Fitting an antibody Fv to a helical face of a bacterial DUF2513 protein

The chemical problem at this site was a mixed surface. On this bacterial DUF2513 domain-containing protein, the mostly helical face put valine, isoleucine, leucine and phenylalanine, which favor burial, beside amides and charges that need polar partners or water. No experimental measurements were used, so all structures and binding effects here are computational predictions.

Target sequence: MKLNQNCIRDILLELEDELGFDLHISKYDLDELKSYKKYGEDEFLYTISKLSEAGYINESHQAGGDTMYYQLMIHSITWEGHKFLDTIRDNQVWAVTKKVASKFSSVSVNMISTIASTVITNLIENQMRQSGLI

Starting Fv: VH: EVQLQQSGAELVRPGASVKLSCKASGYTFTDYAMHWVKQTPVHGLEWIGAIYPDSGRTVYNQKFKGKATLTADISSTTAYMELRSLTSEDSAVYFCISESYTDEDSYWGQGTTLTVSS VL: DIVMTQSPSSLAVSAGEKVTLSCKSSQSLLKSGEIFAKLAWYQQKPGLSPTLLIYWAKLLHSGVPDRFTGSGSGTDFTLTITSVQAEDLAVYYCKQDTYPYTFGGGTKLEIK

Predicted complex (target, then binder):
Amino acid sequence: MKLNQNCIRDILLELEDELGFDLHISKYDLDELKSYKKYGEDEFLYTISKLSEAGYINESHQAGGDTMYYQLMIHSITWEGHKFLDTIRDNQVWAVTKKVASKFSSVSVNMISTIASTVITNLIENQMRQSGLI
Amino acid sequence: EVQLQQSGAELVRPGASVKLSCKASGYTFTDYAMHWVKQTPVHGLEWIGAIYPDSGRTVYNQKFKGKATLTADISSTTAYMELRSLTSEDSAVYFCISESYTDEDSYWGQGTTLTVSS
Amino acid sequence: DIVMTQSPSSLAVSAGEKVTLSCKSSQSLLKSGEIFAKLAWYQQKPGLSPTLLIYWAKLLHSGVPDRFTGSGSGTDFTLTITSVQAEDLAVYYCKQDTYPYTFGGGTKLEIK
């Protein structure tokens, strides 16, 4: 299954709004999430697994029966996850990040982060050029 | 579709000045920097400088300071380059280039041929 | 100024052949902490203006056929055409994007 960049961003934005101190999201709450409804179970859970693997969210689960995500509990966005979300939050940065990411057959969450950071560096450099600082 | 329409060929005498134009369409004129490049058989492609239309800020290649002056008119979405004190060394094809700040778009005008002869 | 050196200056090949064009910079185009070198490739067909083929050394501009491939990092870059077609007759330029922008001298590709 390919990683969907829009799913990554939509999940992180929604988790930022829905998670709180001592406020978690269980597997039984998923069907109330806009991103779960939009992308469906398989794509949502795949994206959660990759965000967890990248260290951007904290979640716990049990593998049981035919499912990897028995008893899923989403706890928080990590420090690194917040930093990543802040780099991709801006619509201009995100649009360019997706355009670049589309040139690859498969892009990891860490590669998306690297692309977004490069886009931001270019924008800052051009602002410095316009201001005469470089 | 992005288009950069440059002014027509110029034949001018040494010592004169000329003002070349580049009319932009198909994108938001203030979102891209406008660059100018000189092409000759001897020196290939040489970057002259850039203008940022939203601020009016210009940056010049040191080689072309005093030779070229870049301006832009937001209302007509047109960039201009004035070349002064013309010599035969200024005979070239000149291109305007609209370039995104993030490098993924670079669109060139069709070029303007300048011939300086007595 | 960063000097960009292209080789060969010209070559002629038969349609369908693979070609590799070289571009070398006098200093690294890869900044510390980045994975993308700011190197672009342009194609100039006879009588026309240049068009962007590749940016960030490796990324194809929209609409460019995938027979074009950019590679390299640091100071050594290549443009590869895996099956040359008649329409690829052009001069190919590399460019670096530190001000002042500098271009390579070009490689003229002819089809026999």
């Amino acid at each position: 299954m390919k990683l969907n960049q829009n799913c990554i961003r939509d999940i992180l934005l929604e988790l930022e709004d829905e998670l709180g101190f001592d406020l978690h999201i269980s597997k039984y709450d998923l069907d109330e999430l806009k991103s779960y409804k939009k992308y469906g179970e398989d794509e949502f859970l795949y994206t959660i697994s990759k965000l967890s693997e990248a260290g951007y969210i904290n979640e716990s689960h049990q593998a049981g029966g035919d499912t990897m995500y028995y008893q899923l509990m989403i706890h928080s966005i990590t420090w690194e996850g917040h930093k990543f979300l802040d780099t991709i939050r801006d619509n201009q940065v995100w649009a360019v990040t997706k355009k670049v990411a589309s040139k690859f057959s498969s892009v990891s969450v860490n590669m998306i982060s690297t692309i977004a950071s490069t886009v931001i560096t270019n924008l800052i450099e051009n602002q410095m050029r316009q201001s005469g600082l470089i | 579709e992005v288009q950069l329409q440059q002014s027509g060929a110029e034949l001018v005498r040494p010592g004169a000045s000329v003002k070349l134009s580049c009319k932009a369409s198909g994108y938001t004129f203030t979102d891209y920097a406008m660059h100018w490049v000189k092409q000759t058989p001897v020196h290939g492609l040489e970057w002259i400088g850039a203008i940022y239309p939203d601020s009016g800020r210009t940056v010049y290649n040191q080689k072309f300071k005093g030779k070229a002056t870049l301006t832009a008119d937001i209302s007509s979405t047109t960039a201009y380059m004035e070349l002064r004190s013309l010599t035969s060394e200024d005979s070239a094809v000149y291109f305007c280039i609209s370039e995104s700040y993030t490098d993924e778009d670079s669109y060139w005008g069709q070029g303007t041929t300048l011939t300086v002869s007595s | 100024d960063i000097v960009m050196t292209q080789s060969p200056s010209s070559l002629a090949v038969s349609a369908g052949e693979k070609v590799t064009l070289s571009c070398k910079s006098s200093q690294s185009l890869l900044k510390s902490g980045e994975i993308f070198a700011k190197l672009a490739w342009y194609q100039q067909k006879p009588g026309l203006s240049p068009t962007l083929l590749i940016y960030w050394a490796k990324l194809l501009h929209s609409g460019v056929p995938d027979r074009f491939t950019g590679s390299g990092s640091g100071t050594d870059f290549t443009l590869t055409i895996t099956s040359v077609q008649a329409e690829d007759l052009a001069v190919y330029y590399c460019k670096q994007d530190t001000y002042p922008y500098t271009f390579g001298g070009g490689t003229k590709l002819e089809i026999k």

Numbering is sequential along each chain. Binder residues carry VH or VL, and the rest belong to the target. Each round was compared with the parent sequence, meaning the best design up to that point.

Round 1 combined VH Y101Q, VL E34Y and VL T98I. VH Y101, in CDR-H3, lay against L123 and N126 and made a backbone hydrogen bond with the latter, while VL E34 grazed T121 and VL T98 grazed R129. With these mutations in, predicted affinity was lower. The complex could not be modelled reliably, and no single mutation could be blamed.

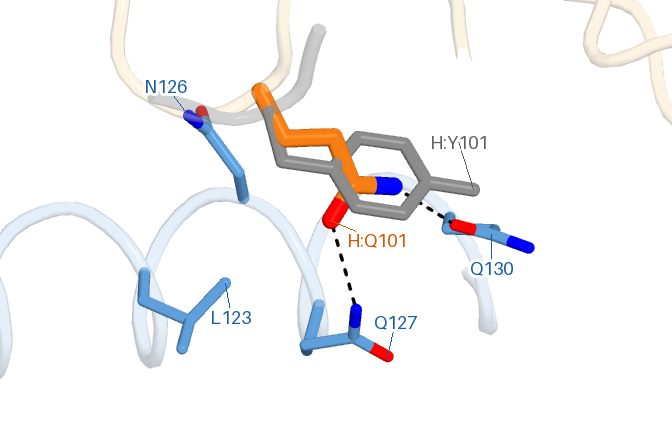
VH Y101Q beside target L123, N126, Q127 and Q130, with the old side chain gray, the new one orange and target residues blue. In every panel, a dashed line is a polar contact in that particular model; the text goes by what most predictions agree on, which may be fewer bonds.

Round 2 tried VH Y101Q alone, replacing the same ring next to L123 and N126. It was a likely improvement and became the parent sequence. Glutamine gave up L123 but kept both the contact and the backbone hydrogen bond with N126. A flexible amide may suit this amide-rich patch better than a ring. The earlier setback therefore probably involved one or both VL mutations.

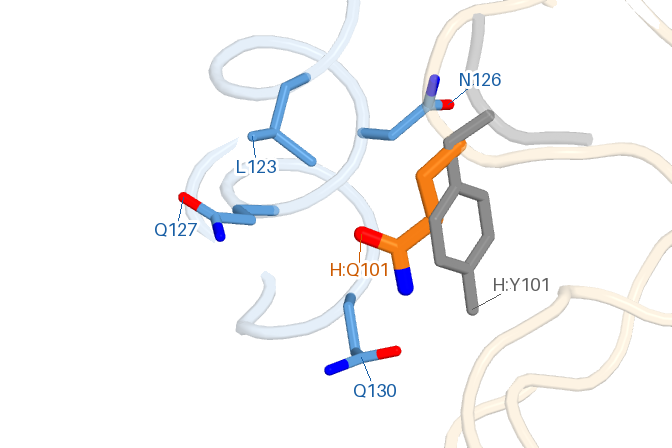
VH Y101Q with target L123, N126, Q127 and Q130.

Round 3 made VH E104P, at a CDR-H3 glutamate resting on V96. The prediction flagged it as far looser than the parent sequence. No dependable binding geometry emerged. Proline removes a charge and a backbone NH and restricts the loop, which may have been hard to accommodate in this version of CDR-H3.

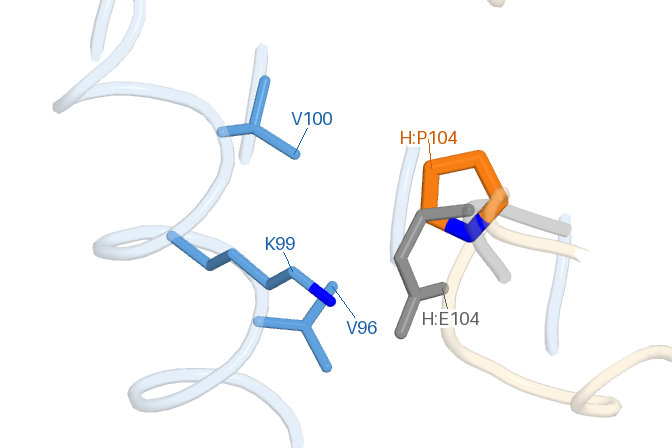
VH E104P with target V96, K99 and V100.

Round 4 tested VL Y99P, where the CDR-L3 tyrosine leaned against R129. The variant's computed affinity was lower, and its placement was uncertain. An aromatic face is a good partner for arginine, and proline could hardly have supplied one.

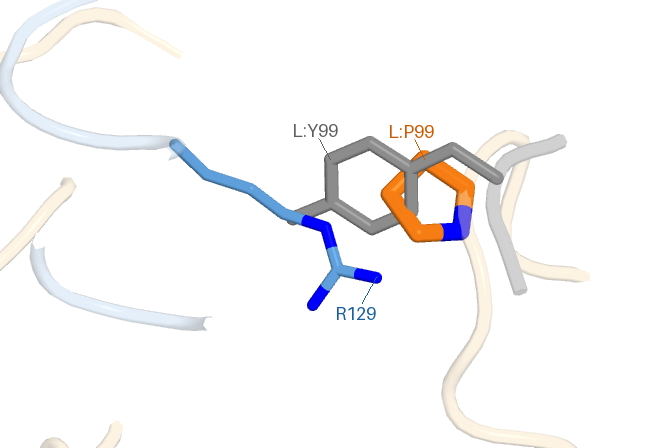
VL Y99P with target R129.

Round 5 brought together VL I35F, L60R and D97L. VL I35 touched T114, VL L60 skimmed K103, and VL D97 hydrogen-bonded to R129 through its backbone. The trio left a stronger predicted binder and was carried forward. Each new residue kept much the same contact. Elsewhere, VL W56 gained I115 and VH T102 gained N122, while VH R57 lost a hydrogen bond to the R129 backbone and VH D103 eased off N122. A snugger overall fit was plausible, but the credit could not be divided.

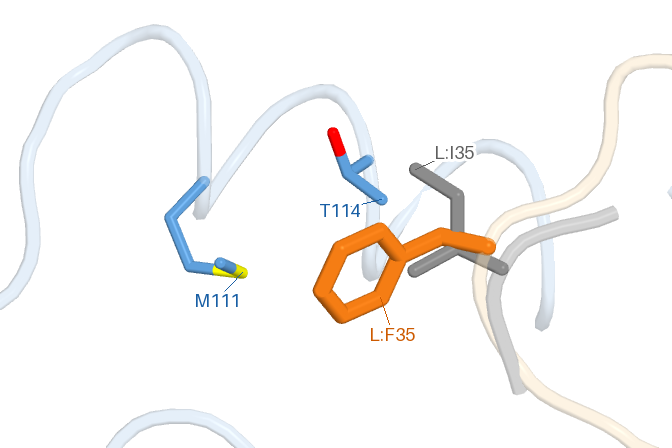
VL I35F with target M111 and T114.

Round 6 introduced VL E34V at the CDR-L1 glutamate that grazed T121. With valine there, affinity was expected to hold steady, so the parent sequence stayed. Valine met T118 and T121, and VH R57 regained its bond to the R129 backbone, but VL K38 came close to the like-charged R129. The gains and the repulsion may have cancelled.

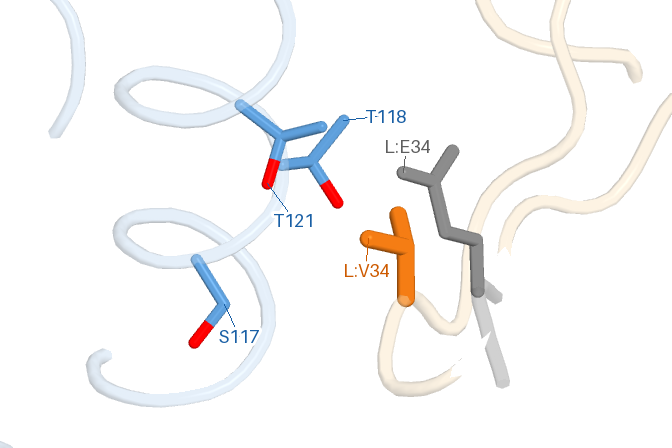
VL E34V with target S117, T118 and T121.

Round 7 combined VH D105W, VL S62E and VL L97E. VH D105 formed a salt bridge with K99, VL S62 brushed K103, and VL L97 held the backbone bond to R129. Once all were in, predicted affinity was far lower, with no trustworthy model of the complex. Trading a salt bridge for a bulky indole was a reasonable suspect, though it was not tested separately.

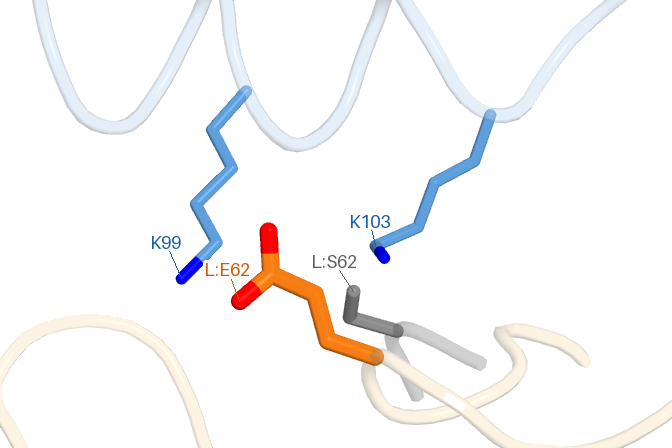
VL S62E with target K99 and K103.

Round 8 made VH Q101H, VL W56G and VL Y99D. VH Q101 hydrogen-bonded to N126, VL Y99 lay against R129, and VL W56 in CDR-L2 covered V100, I115, T118 and V119. The set was likely a large setback. Its contacts could not be assigned with confidence, but stripping away two aromatic side chains presumably cost much buried surface.

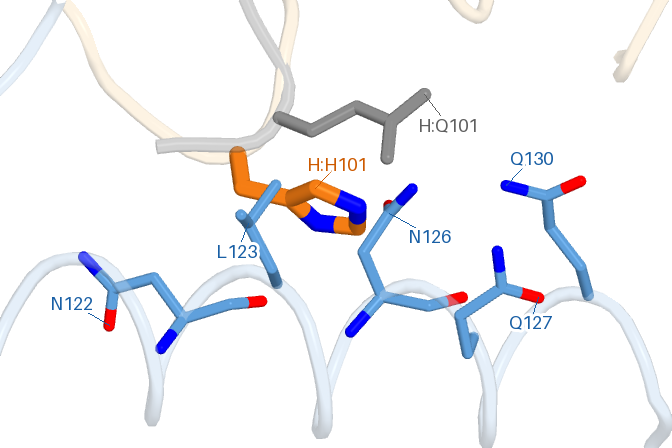
VH Q101H, laid onto the earlier design's pose, with target N122, L123, N126, Q127 and Q130.

Round 9 tried VL W56Y alone, changing the ring over that same largely nonpolar patch. It was flagged as probably far looser than the parent sequence. The model did not settle on a binding mode. Tyrosine is aromatic too, but its smaller ring may not span the patch, and its hydroxyl may fit poorly there.

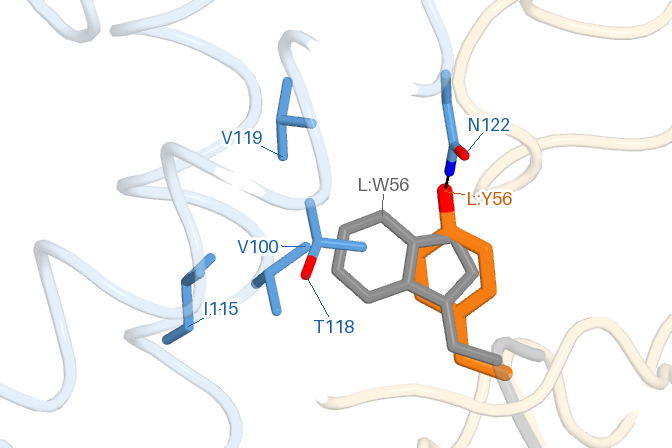
VL W56Y with target V100, I115, T118, V119 and N122.

Round 10 put VL W56I in place of the tryptophan covering V100, I115, T118 and V119. This variant's computed affinity was far lower, again without a reliable geometry. Since neither a smaller aromatic nor an aliphatic residue served, the broad, flat shape of the indole seemed to matter.

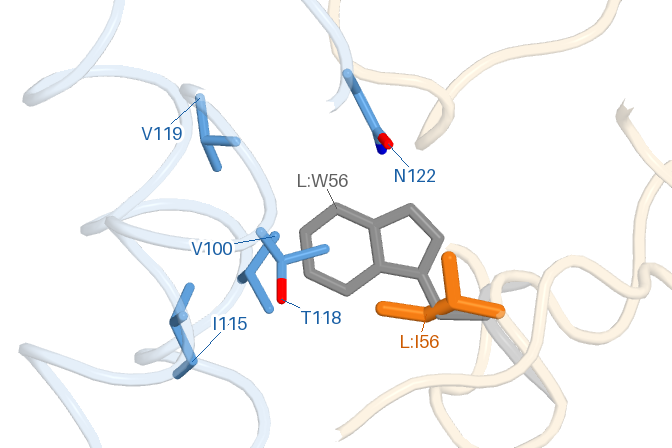
VL W56I, laid onto the earlier design's pose, with target V100, I115, T118, V119 and N122.

Round 11 combined VH Y52V, VL S62P and VL Y99F. VH Y52, in CDR-H2, hydrogen-bonded to N126 and touched Q130, VL S62 brushed K103, and VL Y99 met R129. They left a much weaker predicted binder. Proline settled against K103, and phenylalanine kept R129 and added a backbone bond to it. Valine kept Q130 but lost the N126 bond, while VH Q101 shifted toward L123 and VH T102 lost a backbone bond to N122. Disruption around N122 and N126 may have outweighed the gains.

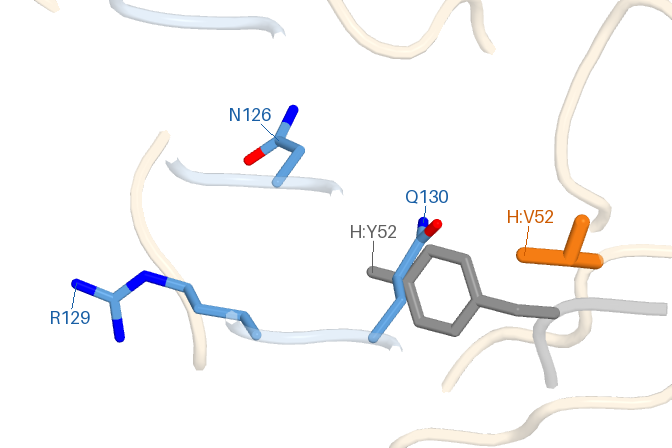
VH Y52V with target N126, R129 and Q130.

Round 12 tested VL Y99M, replacing the ring against R129. With methionine there, affinity was expected to fall. The side chain still reached R129, but the backbone bonds from VL L97 to R129 and VH T102 to N122 disappeared. Tyrosine may have helped hold the neighboring loops in register.

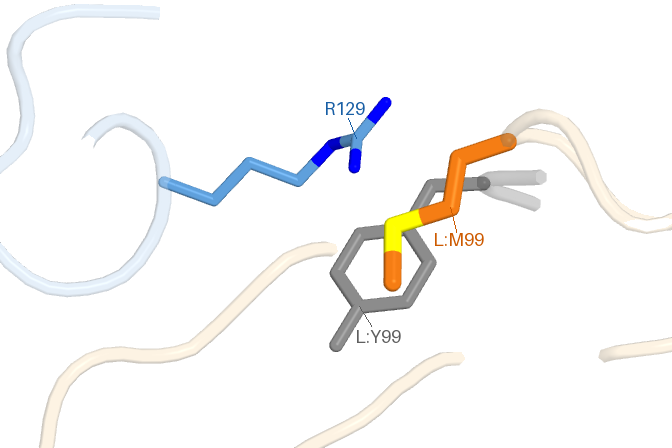
VL Y99M with target R129.

Round 13 made VL L59V, at a CDR-L2 leucine touching F104. Once it was in, predicted affinity was higher, and this became the parent sequence. The smaller valine contacted V100 and K103 as well as F104. VL F36 also reached F104, and VH S55 gained a hydrogen bond to Q130. Trimming the side chain probably let the surfaces sit closer.

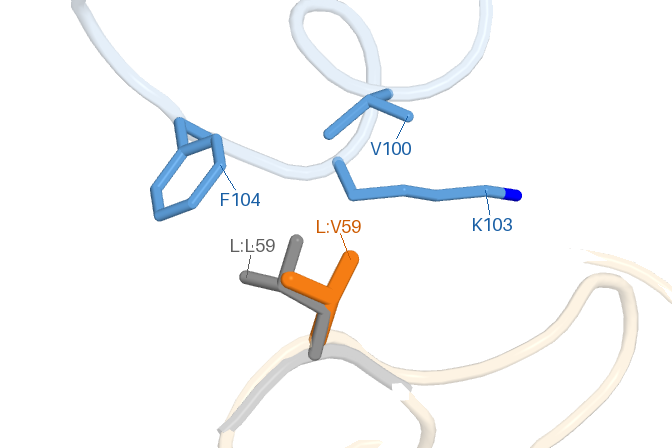
VL L59V with target V100, K103 and F104.

Round 14 combined VH Y52V, VH S55H and VL F36M. VH Y52 and VH S55 hydrogen-bonded to N126 and Q130 respectively, and VL F36 in CDR-L1 spanned F104, T114, I115 and T118. The combination was likely a large setback. Both hydrogen bonds vanished, histidine found no lasting partner, and methionine retained only F104. A new bond from VH D103 to N126 apparently could not offset these losses.

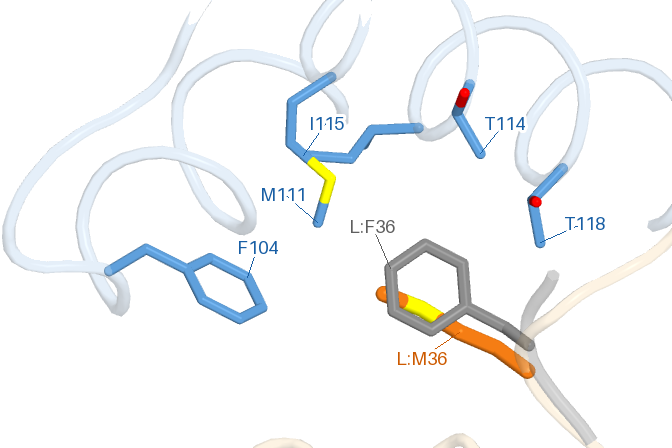
VL F36M with target F104, M111, T114, I115 and T118.

Round 15 tried VH R57Y, VH D103L and VL F36Y. VH R57 rested on Q130, VH D103 grazed N122, and VL F36 covered the patch between F104 and T118. The prediction flagged these as far looser than the parent sequence. No credible placement resulted. Burying a new hydroxyl at VL 36 could have been costly, but so could either VH mutation.

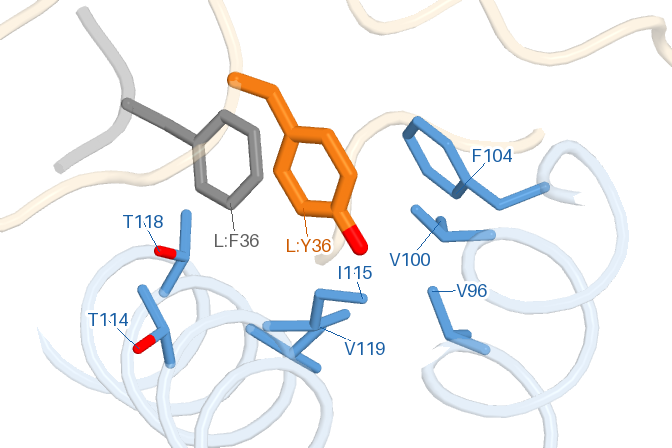
VL F36Y with target V96, V100, F104, T114, I115, T118 and V119.

Round 16 paired VH T102L with VH E104P. VH T102 touched V119 and L123 and made a backbone bond to N122, while VH E104 lay on V96 and formed a salt bridge with K99. The variant's computed affinity was higher, and both mutations were kept. Leucine preserved the threonine's contacts and extended to Q92 and V96. Proline gave up the salt bridge and only skimmed N122, but VH Q101 gained backbone bonds with N122 and L123. Leucine may have taken over V96 in a reshaped loop, making room for the proline that had fared badly in round 3. The parent sequence had also changed since then, and leucine was never tested alone.

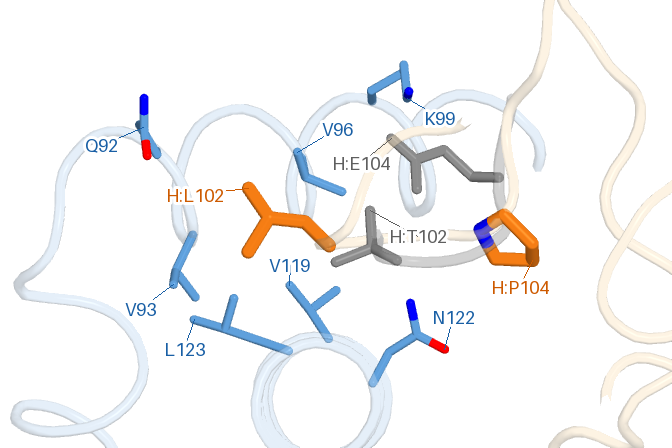
VH T102L and VH E104P with target Q92, V93, V96, K99, V119, N122 and L123.

That design was the best overall, carrying VH Y101Q, T102L and E104P with VL I35F, L59V, L60R and D97L. It was predicted to bind far better than the starting Fv, with moderate confidence in the modelled interface.

Final Fv: VH: EVQLQQSGAELVRPGASVKLSCKASGYTFTDYAMHWVKQTPVHGLEWIGAIYPDSGRTVYNQKFKGKATLTADISSTTAYMELRSLTSEDSAVYFCISESQLDPDSYWGQGTTLTVSS VL: DIVMTQSPSSLAVSAGEKVTLSCKSSQSLLKSGEFFAKLAWYQQKPGLSPTLLIYWAKVRHSGVPDRFTGSGSGTDFTLTITSVQAEDLAVYYCKQLTYPYTFGGGTKLEIK

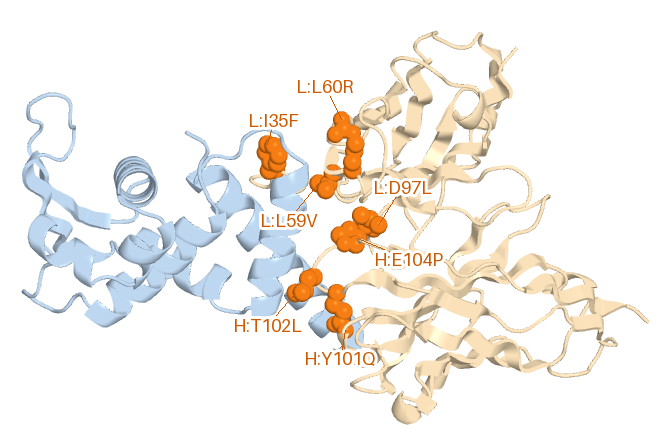
The whole final complex, with the target pale blue, the binder pale orange and side chains that differ from the start as orange spheres.

The predictions favored close nonpolar coverage of the target's hydrophobic patch: tryptophan at VL 56 over T118 and V119, and the smaller valine at VL 59 against V100, K103 and F104. Phenylalanine at VL 36 and leucine at VH 102 completed that cover, though both were judged only in combinations. On the polar side, the models favored glutamine at VH 101 by N126 and tyrosine at VL 99 against R129. The best design also retained hydrogen bonds from VH Y52 to N126 and VH S55 to Q130, and acidic residues at VH 103 and 105 facing K99.

The predictions argued most clearly against shrinking VL W56 or replacing VL Y99, and more tentatively against removing the polar partners of N126, Q130 and K99. They supported proline at VH 104 only in the later sequence, with leucine beside it in the loop.